Side-chain swaps in a nanobody against a Veillonella DUF3343 protein

We start with a nanobody of 116 residues that rests all three of its CDR loops on helices and a short loop of its target, a DUF3343 domain-containing protein from Veillonella.

The target: YYKSVRYYGFYCRRKFSEIIMDIVILFTSYYFADKTDKILTKEGLDFKLIPVPTEISDACGLAIRIKPELLTSVQQIMEENRISSSHIYYYEKGKKPILYK

The starting nanobody: EVKLVESGGGLVQPGGSLRLSCAASGSISSFYRVGWYRQTPGKQRDLVADIKSNGRTEYGDSVKGRFTISRDNTKNTVYLQMNSLKPEDTAVYYCYGKYSLRKPYWGQGTQVTVSS

Co-folded model of the target and the binder:
């Protein structure tokens, strides 16, 4: 961003560039994605329900996107509700995803 | 094995202010809810305030407008600013954090006494 704007496009992103990539969790079914969305919304977790990013897959599907520090909480909540995920990635828009597990 | 340690309690006059701090041995930002409960002898713990990872806060009715919860992830700490303190606010204040739906993690508590 450029220097002409002291906070041009990336001023906040530069301040948070120390923060690693987000986590995207894919589900084995739309039912599990919907169930996760409802539970995490009720509990006040900071997440987004998104279409599976094209950097990860061209297939239709839903995923959730979270900050990495919430991964343990989300995994435990999913376990407590018997929600199955398929894959989990480190994700940044426009970059190749990195498989977490 | 996350540990929560409260500090900042003590004796204060009615109308005074205190700031409680809660430090975590793990990352405080990993809890999806963090906050404070308080307990007087012979009573159950009551919600004072909490803050969720989406930024939403909740306050007990008796403290609304007087207490403010905040979180500083860079210092790994949750704060409770207590203003306009009343004798009825005298209690042990417990920090808590949640990773899951089932079991919160509790600190050991810090005593707040509001008395002239």

Numbering runs sequentially along each chain, without an antibody scheme. In CDR1, Y32 and R33 meet target E43. In CDR2, K52, S53 and N54 lie along the target loop from G44 to D46, while CDR3 follows the target helix carrying S73, I77 and E80.

Each mutant is built on, and compared with, the best design so far, which we call the reference. Every structure we discuss, and every gain, loss or tie, is computed rather than measured.

1. We begin in CDR1 with F31→G + Y32→F. F31 only grazes target L70, while Y32 hydrogen-bonds to target E43 and rests against E43, L45, S73 and I77. The mutant scores far below the reference and has no reliable placement on the target. Losing the tyrosine hydroxyl may matter, or glycine may loosen the loop, but we cannot separate the two.

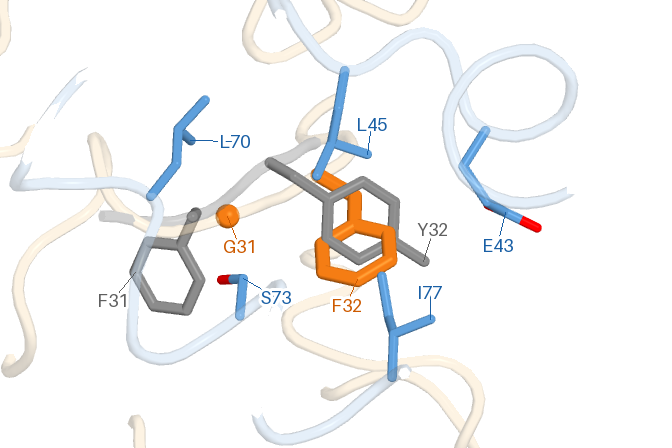
F31→G + Y32→F near target E43, L45, L70 and I77, with old side chains gray, new ones orange and target residues blue. The close-ups each come from a single predicted structure, whose polar contacts are dashed; the description keeps to bonds found in a majority of the models.

2. Consider S53→D, at a serine that hydrogen-bonds to the backbone of target D46 and touches L70. Predicted binding is much weaker, and the pose becomes uncertain. Aspartate lacks serine's donor hydroxyl and brings negative charge close to the acidic D46, both plausible costs.

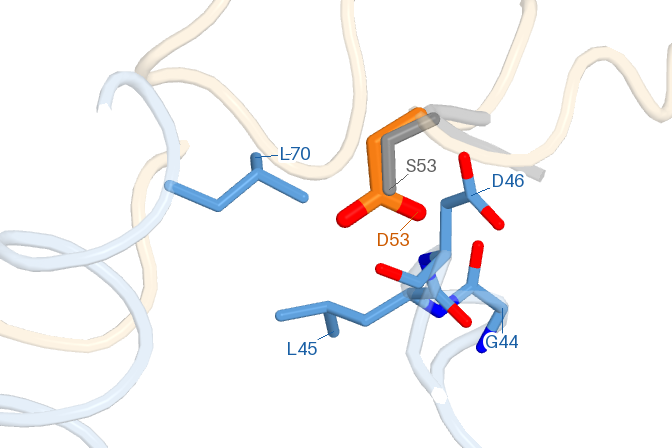
S53→D laid onto the reference pose, beside target G44, L45, D46 and L70.

3. Now take Y32→E + R33→K + S100→A + L101→I. Target E43 has a hydrogen bond from Y32, a salt bridge from R33 and contact with L101, which also touches I77. S100 and the L101 backbone bond to target E80. The set is predicted to be very harmful, and no dependable pose emerges. An acid in place of the ring next to E43 is one likely culprit.

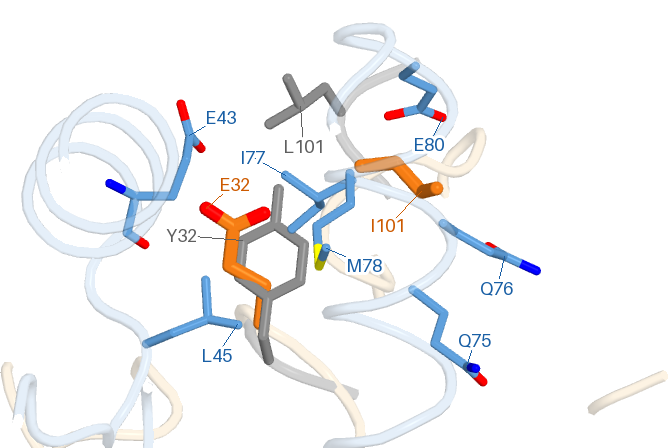
L101→I and Y32→E laid onto the reference pose, near target E43, L45, I77 and E80.

4. S30→I + Y99→L changes two residues whose backbones hydrogen-bond to target S73; S30 also bonds to the backbone of target E69. This mutant scores above the reference, so both swaps are carried forward. The bond to E69 goes, those to S73 remain, and binder L101 gains contact with target E80. Backbone bonds can survive a change of side chain, and aliphatic groups may fit this helix better, though neither swap can claim the credit alone.

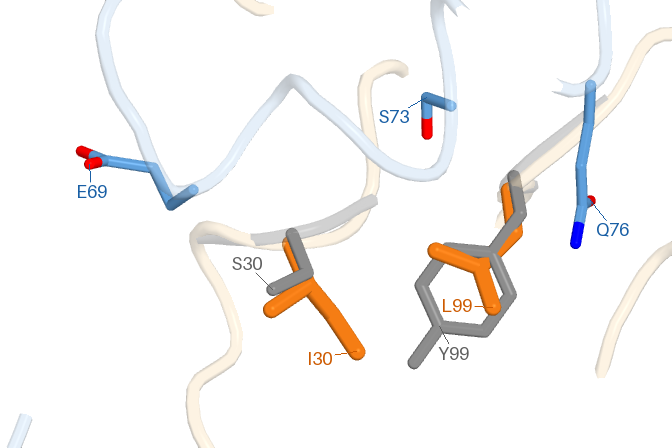
S30→I + Y99→L with target E69, S73 and Q76.

5. In CDR3 we have S100→R + L101→H. Both original residues hydrogen-bond to target E80, with S100 leaning on Q76 and L101 on E43, I77 and E80. The mutant is far inferior by the score and cannot be placed with confidence. Arginine might complement the acid, but its bulk, or histidine's polarity, probably spoils a close fit.

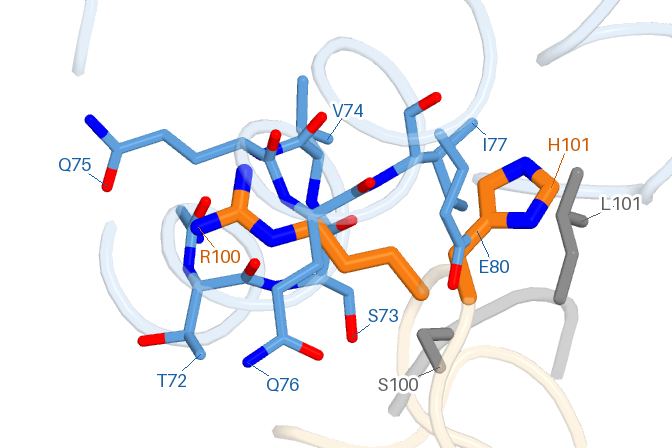
S100→R + L101→H laid onto the reference pose, along target S73, Q76, I77 and E80.

6. Next is S53→Q + R56→L + L99→F + L101→Y. S53 bonds to the target backbone at G44 and D46, and R56 at K42. The leucine backbones bond to target S73 and E80, and L101 also lies against E43 and I77. Together the swaps are predicted to be severely damaging. The pose is unresolved, so crowding by three enlarged side chains is only an inference.

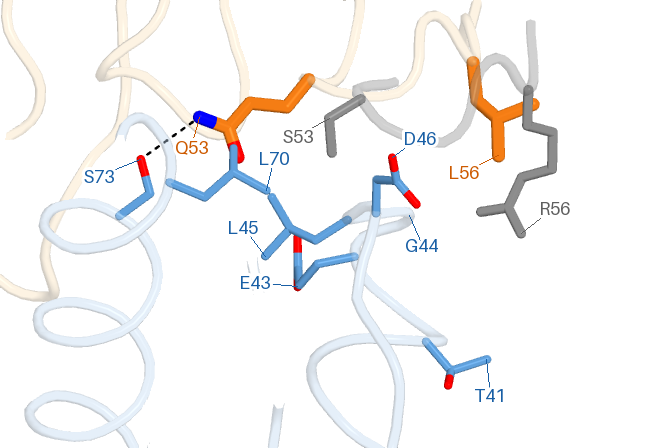
S53→Q and R56→L with target T41, G44, D46 and L70.

7. P104→E alters a CDR3 proline that has no stable contact with the target. The swap is predicted to be helpful, and it joins the reference. E104 has no stable contact either, but the backbone of binder R102 now bonds to target E80, while Y32 loses its packing against target S73 and L101 against E80. The effect seems indirect: removing proline's constraint may let the loop settle differently.

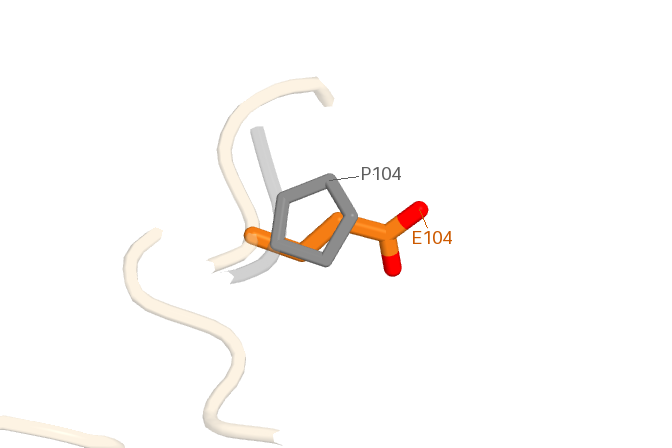
P104→E, with no target residue near enough to draw.

8. R56→E reverses a charge in CDR2, where the arginine has no persistent target partner in the current reference. The mutant scores about level, and we keep R56. Glutamate finds no lasting partner either, which suggests that this side chain contributes little in this setting.

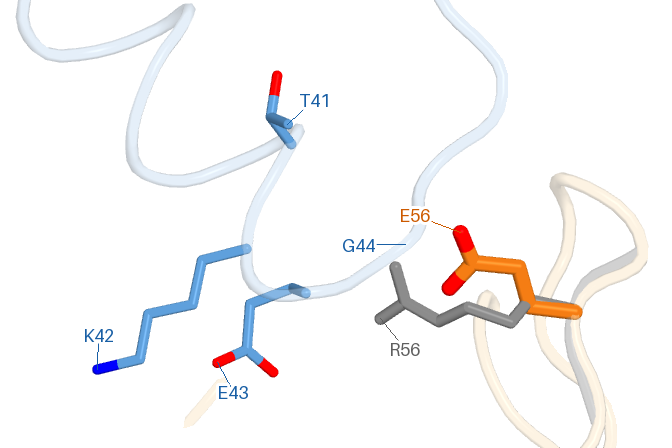
R56→E with target T41, K42, E43 and G44.

9. Back in CDR1, consider Y32→W + R33→H. Y32 hydrogen-bonds to target E43 and covers L45 and I77, and R33 forms a salt bridge with E43. Predicted binding is far weaker, with no trustworthy pose. Tryptophan may be too large here, and histidine, short and mostly neutral, is probably a poor partner for the acid.

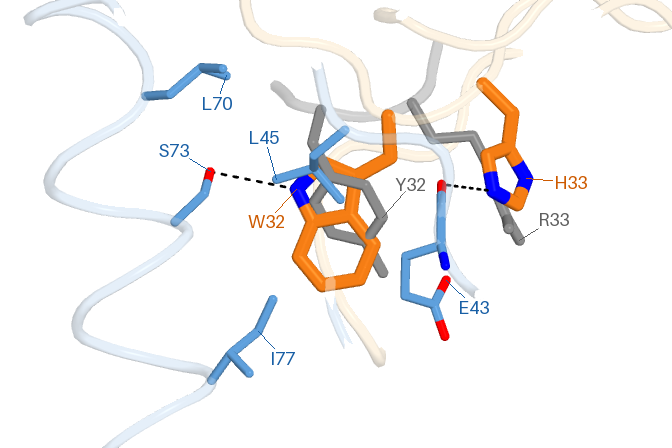
Y32→W + R33→H with target E43, L45 and I77.

10. S29→L + R33→K + T57→I + K103→T spans all three loops. S29 touches target E69, R33 pairs with target E43, T57 has no steady partner, and K103 lies against target Q76 and hydrogen-bonds to it. The mutant is superior by the score, and all four swaps enter the reference. L29 still touches E69, K33 keeps the salt bridge, I57 remains unpartnered, and T103 merely brushes Q76 and E80. Binder S53 loses its side-chain bond to target G44. Leucine may offer E69 more surface, but the contacts do not clearly explain the gain.

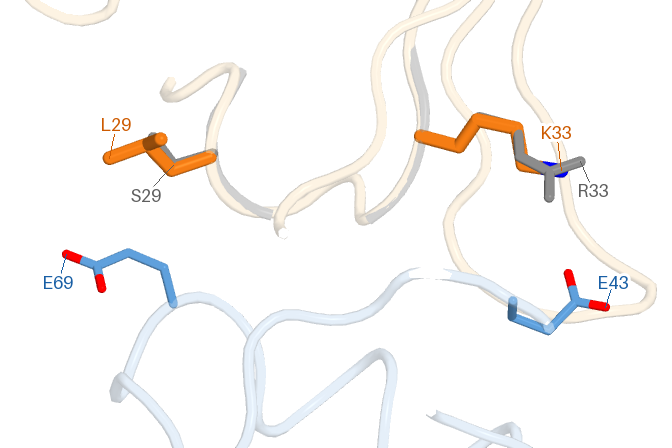
S29→L and R33→K with target E43 and E69.

11. We turn to F31→Y + S53→M + N54→F + R102→Y. F31 skims target L70, S53 and N54 pair backbone to backbone with target G44, and R102 holds target E80 through its backbone and a salt bridge. The mutant scores far below the reference, and its position is left uncertain. Bulk against the target loop and the loss of charge at E80 could both contribute.

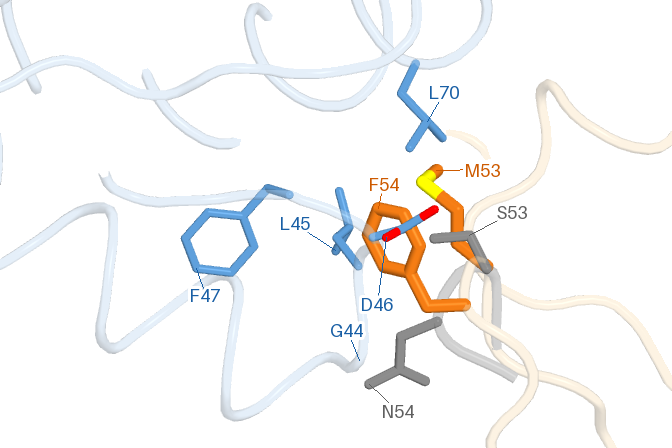
N54→F and S53→M laid onto the reference pose, by target G44, D46 and L70.

12. Take I30→T + N54→K + L99→A + S100→F. The I30 and L99 backbones bond to target S73, and N54 lies on G44 and D46. L99 also rests on target T72 and Q76, while S100 hydrogen-bonds to Q76 and E80. The combination is predicted to be highly damaging, and no clear pose results. Phenylalanine cannot supply serine's hydroxyl and may crowd the helix, although the other swaps could share the blame.

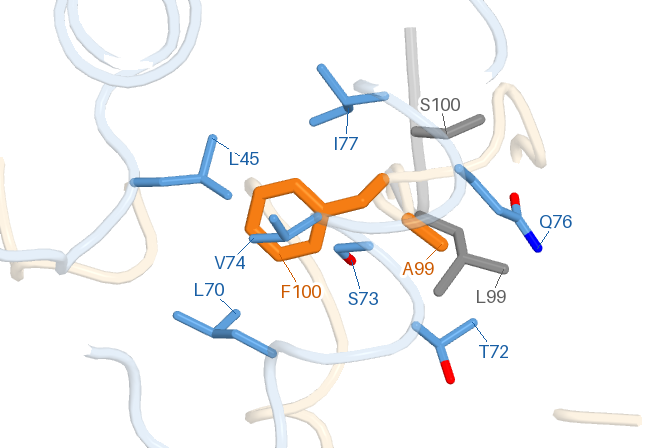
S100→F and L99→A laid onto the reference pose, by target T72, S73, Q76 and I77.

13. Here is F31→Y + S53→T + N54→D + S100→V. F31 lightly touches target L70, S53 and N54 hold the backbone of the target loop, and S100 bonds to target Q76 and E80. Predicted binding is much weaker, without a reliable pose. Although sizes change little, branching at 53 and 100 may be hard to accommodate, and the new aspartate may repel target D46.

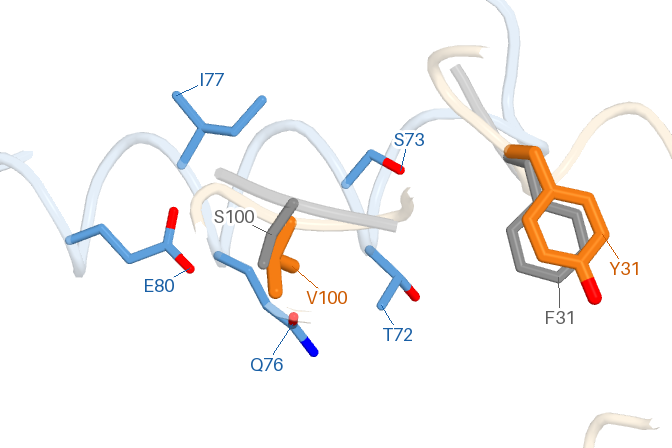
S100→V and F31→Y laid onto the reference pose, by target S73, Q76 and E80.

14. Now L29→V + Y32→L + S100→G + L101→M. L29 contacts target E69, Y32 and L101 both rest on target E43 and I77, and the hydroxyls of Y32 and S100 reach E43 and E80, respectively. By the score, this mutant is greatly inferior, and we get no dependable view of its interface. Removing both hydroxyls plausibly weakens the hold on both acids.

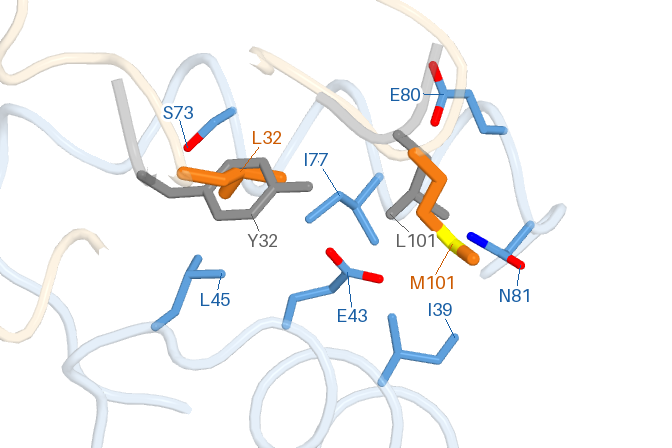
Y32→L and L101→M with target E43, L45, I77 and E80.

15. Consider Y32→H + K52→R + R56→N + L99→G. Y32 bonds to target E43, K52 touches G44, R56 now reaches the target backbone at T41 and K42, and L99 covers T72 and Q76. These swaps are predicted to be very harmful, and the pose is ill defined. Histidine may fall short of tyrosine's reach, while glycine gives up leucine's packing and may slacken CDR3.

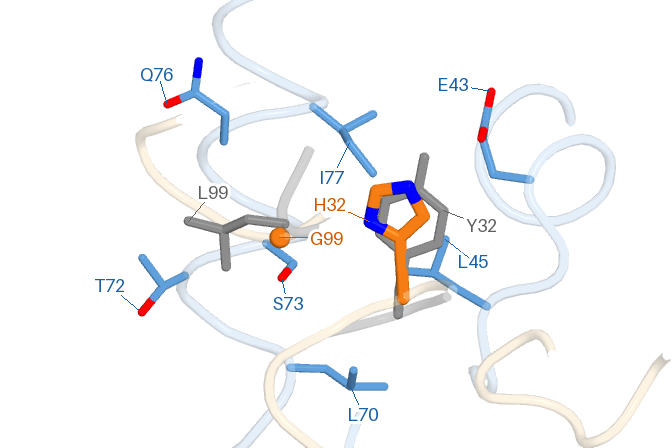
Y32→H and L99→G with target E43, L45, T72 and Q76.

16. In K33→R + S53→R, the original lysine pairs with target E43, and the serine bonds to the target backbone at G44 and D46 and touches L70. The mutant scores far below the reference. R33 keeps the salt bridge and adds a bond to the E43 backbone, whereas R53 touches L70 but loses the bonds to the loop. Since earlier references carry R33, the swap at 53 is the likelier cause.

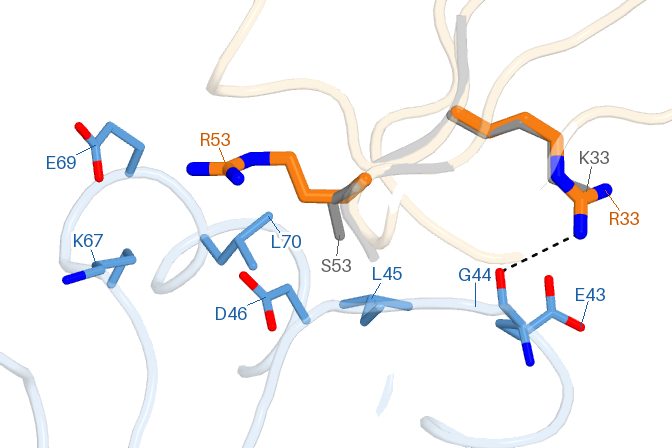
K33→R + S53→R with target E43, G44, D46 and L70.

17. Y32→I + R102→G involves the tyrosine lying on target E43, L45 and I77, and the arginine paired with target E80. Predicted binding is far weaker, and no convincing pose appears. Isoleucine is hydrophobic but has no hydroxyl for E43, and glycine cannot form a salt bridge, so either loss could be responsible.

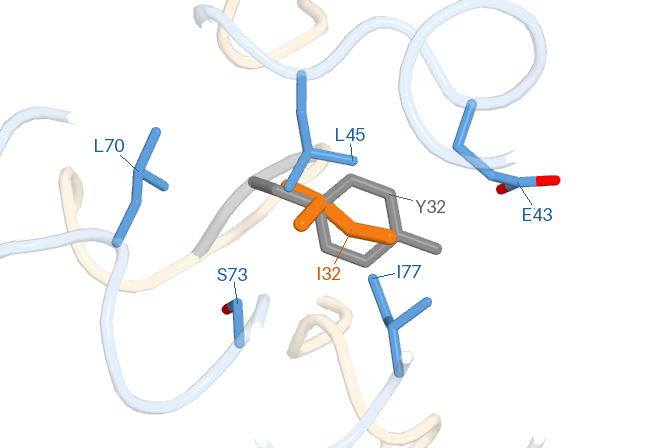
Y32→I laid onto the reference pose, among target E43, L45 and I77.

18. Next comes Y32→R + S53→L + R56→S + L99→T. Y32 bonds to target E43, S53 to the target backbone at G44 and D46, and R56 at T41 and K42, while L99 rests on T72 and Q76. The mutant is far inferior by the score, with its placement in doubt. A positive charge near E43 apparently cannot offset losing the ring along with the other changes.

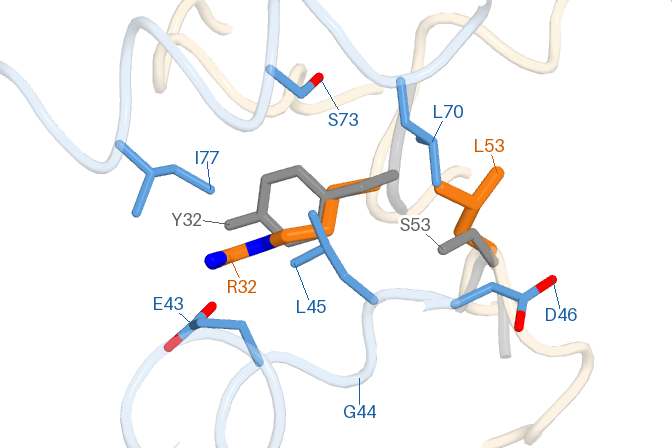
Y32→R and S53→L laid onto the reference pose, near target E43, G44, D46 and L70.

19. Take I30→P + F31→Y + S53→G + N54→Q. The I30 backbone bonds to target S73, F31 grazes L70, and S53 and N54 lie along G44 and D46. The set is predicted to be strongly damaging. P30 keeps the bond to S73, which Y31 now brushes and Y32 rests against. G53, however, hardly reaches L70, and Q54 bonds to target E69 instead of the loop. CDR2 letting go of G44 and D46 is the likely cost.

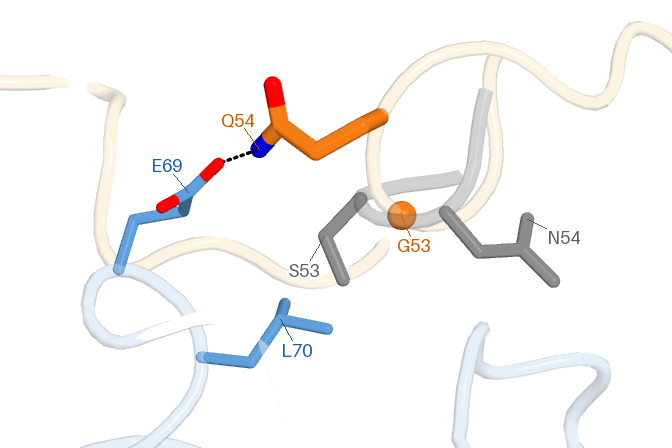
N54→Q and S53→G with target E69 and L70, the old binder laid onto the new pose.

The best design overall is mutant 10, which scores far above the start and carries S29→L + S30→I + R33→K + T57→I + Y99→L + K103→T + P104→E.

Its sequence: EVKLVESGGGLVQPGGSLRLSCAASGSILIFYKVGWYRQTPGKQRDLVADIKSNGRIEYGDSVKGRFTISRDNTKNTVYLQMNSLKPEDTAVYYCYGKLSLRTEYWGQGTQVTVSS

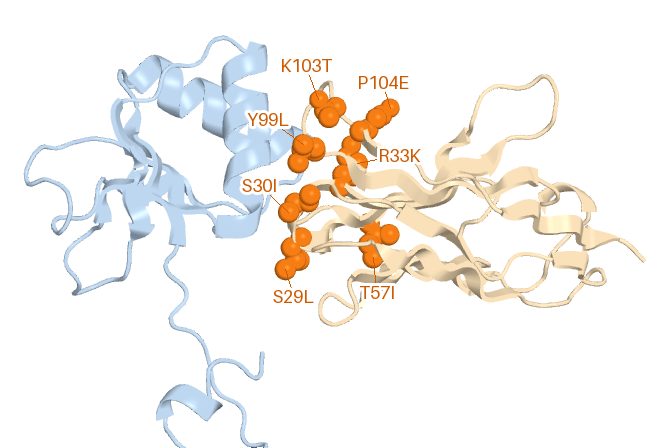
The whole final complex, with the target pale blue, the binder pale orange and side chains that differ from the start as orange spheres.

So what does this target want? Around target E43, the predictions favor tyrosine at binder position 32, offering a hydroxyl to the acid and a ring to L45 and I77, with lysine or arginine at 33. Along the target loop, they favor the small, polar S53 and N54, whose backbones pair with G44. Against the helix, they favor leucines at 99 and 101 for packing, serine at 100 for target Q76 and E80, and arginine at 102 for E80.

The predicted gains come around this core, from mutants with aliphatic residues at 29, 30 and 99 and from glutamate in place of proline at 104. The predictions argue against aspartate at 53 and, less directly because those swaps come in groups, against replacing Y32, adding bulk at 53, 54 or 100, or removing the hydroxyls and positive charges that meet the target's acids.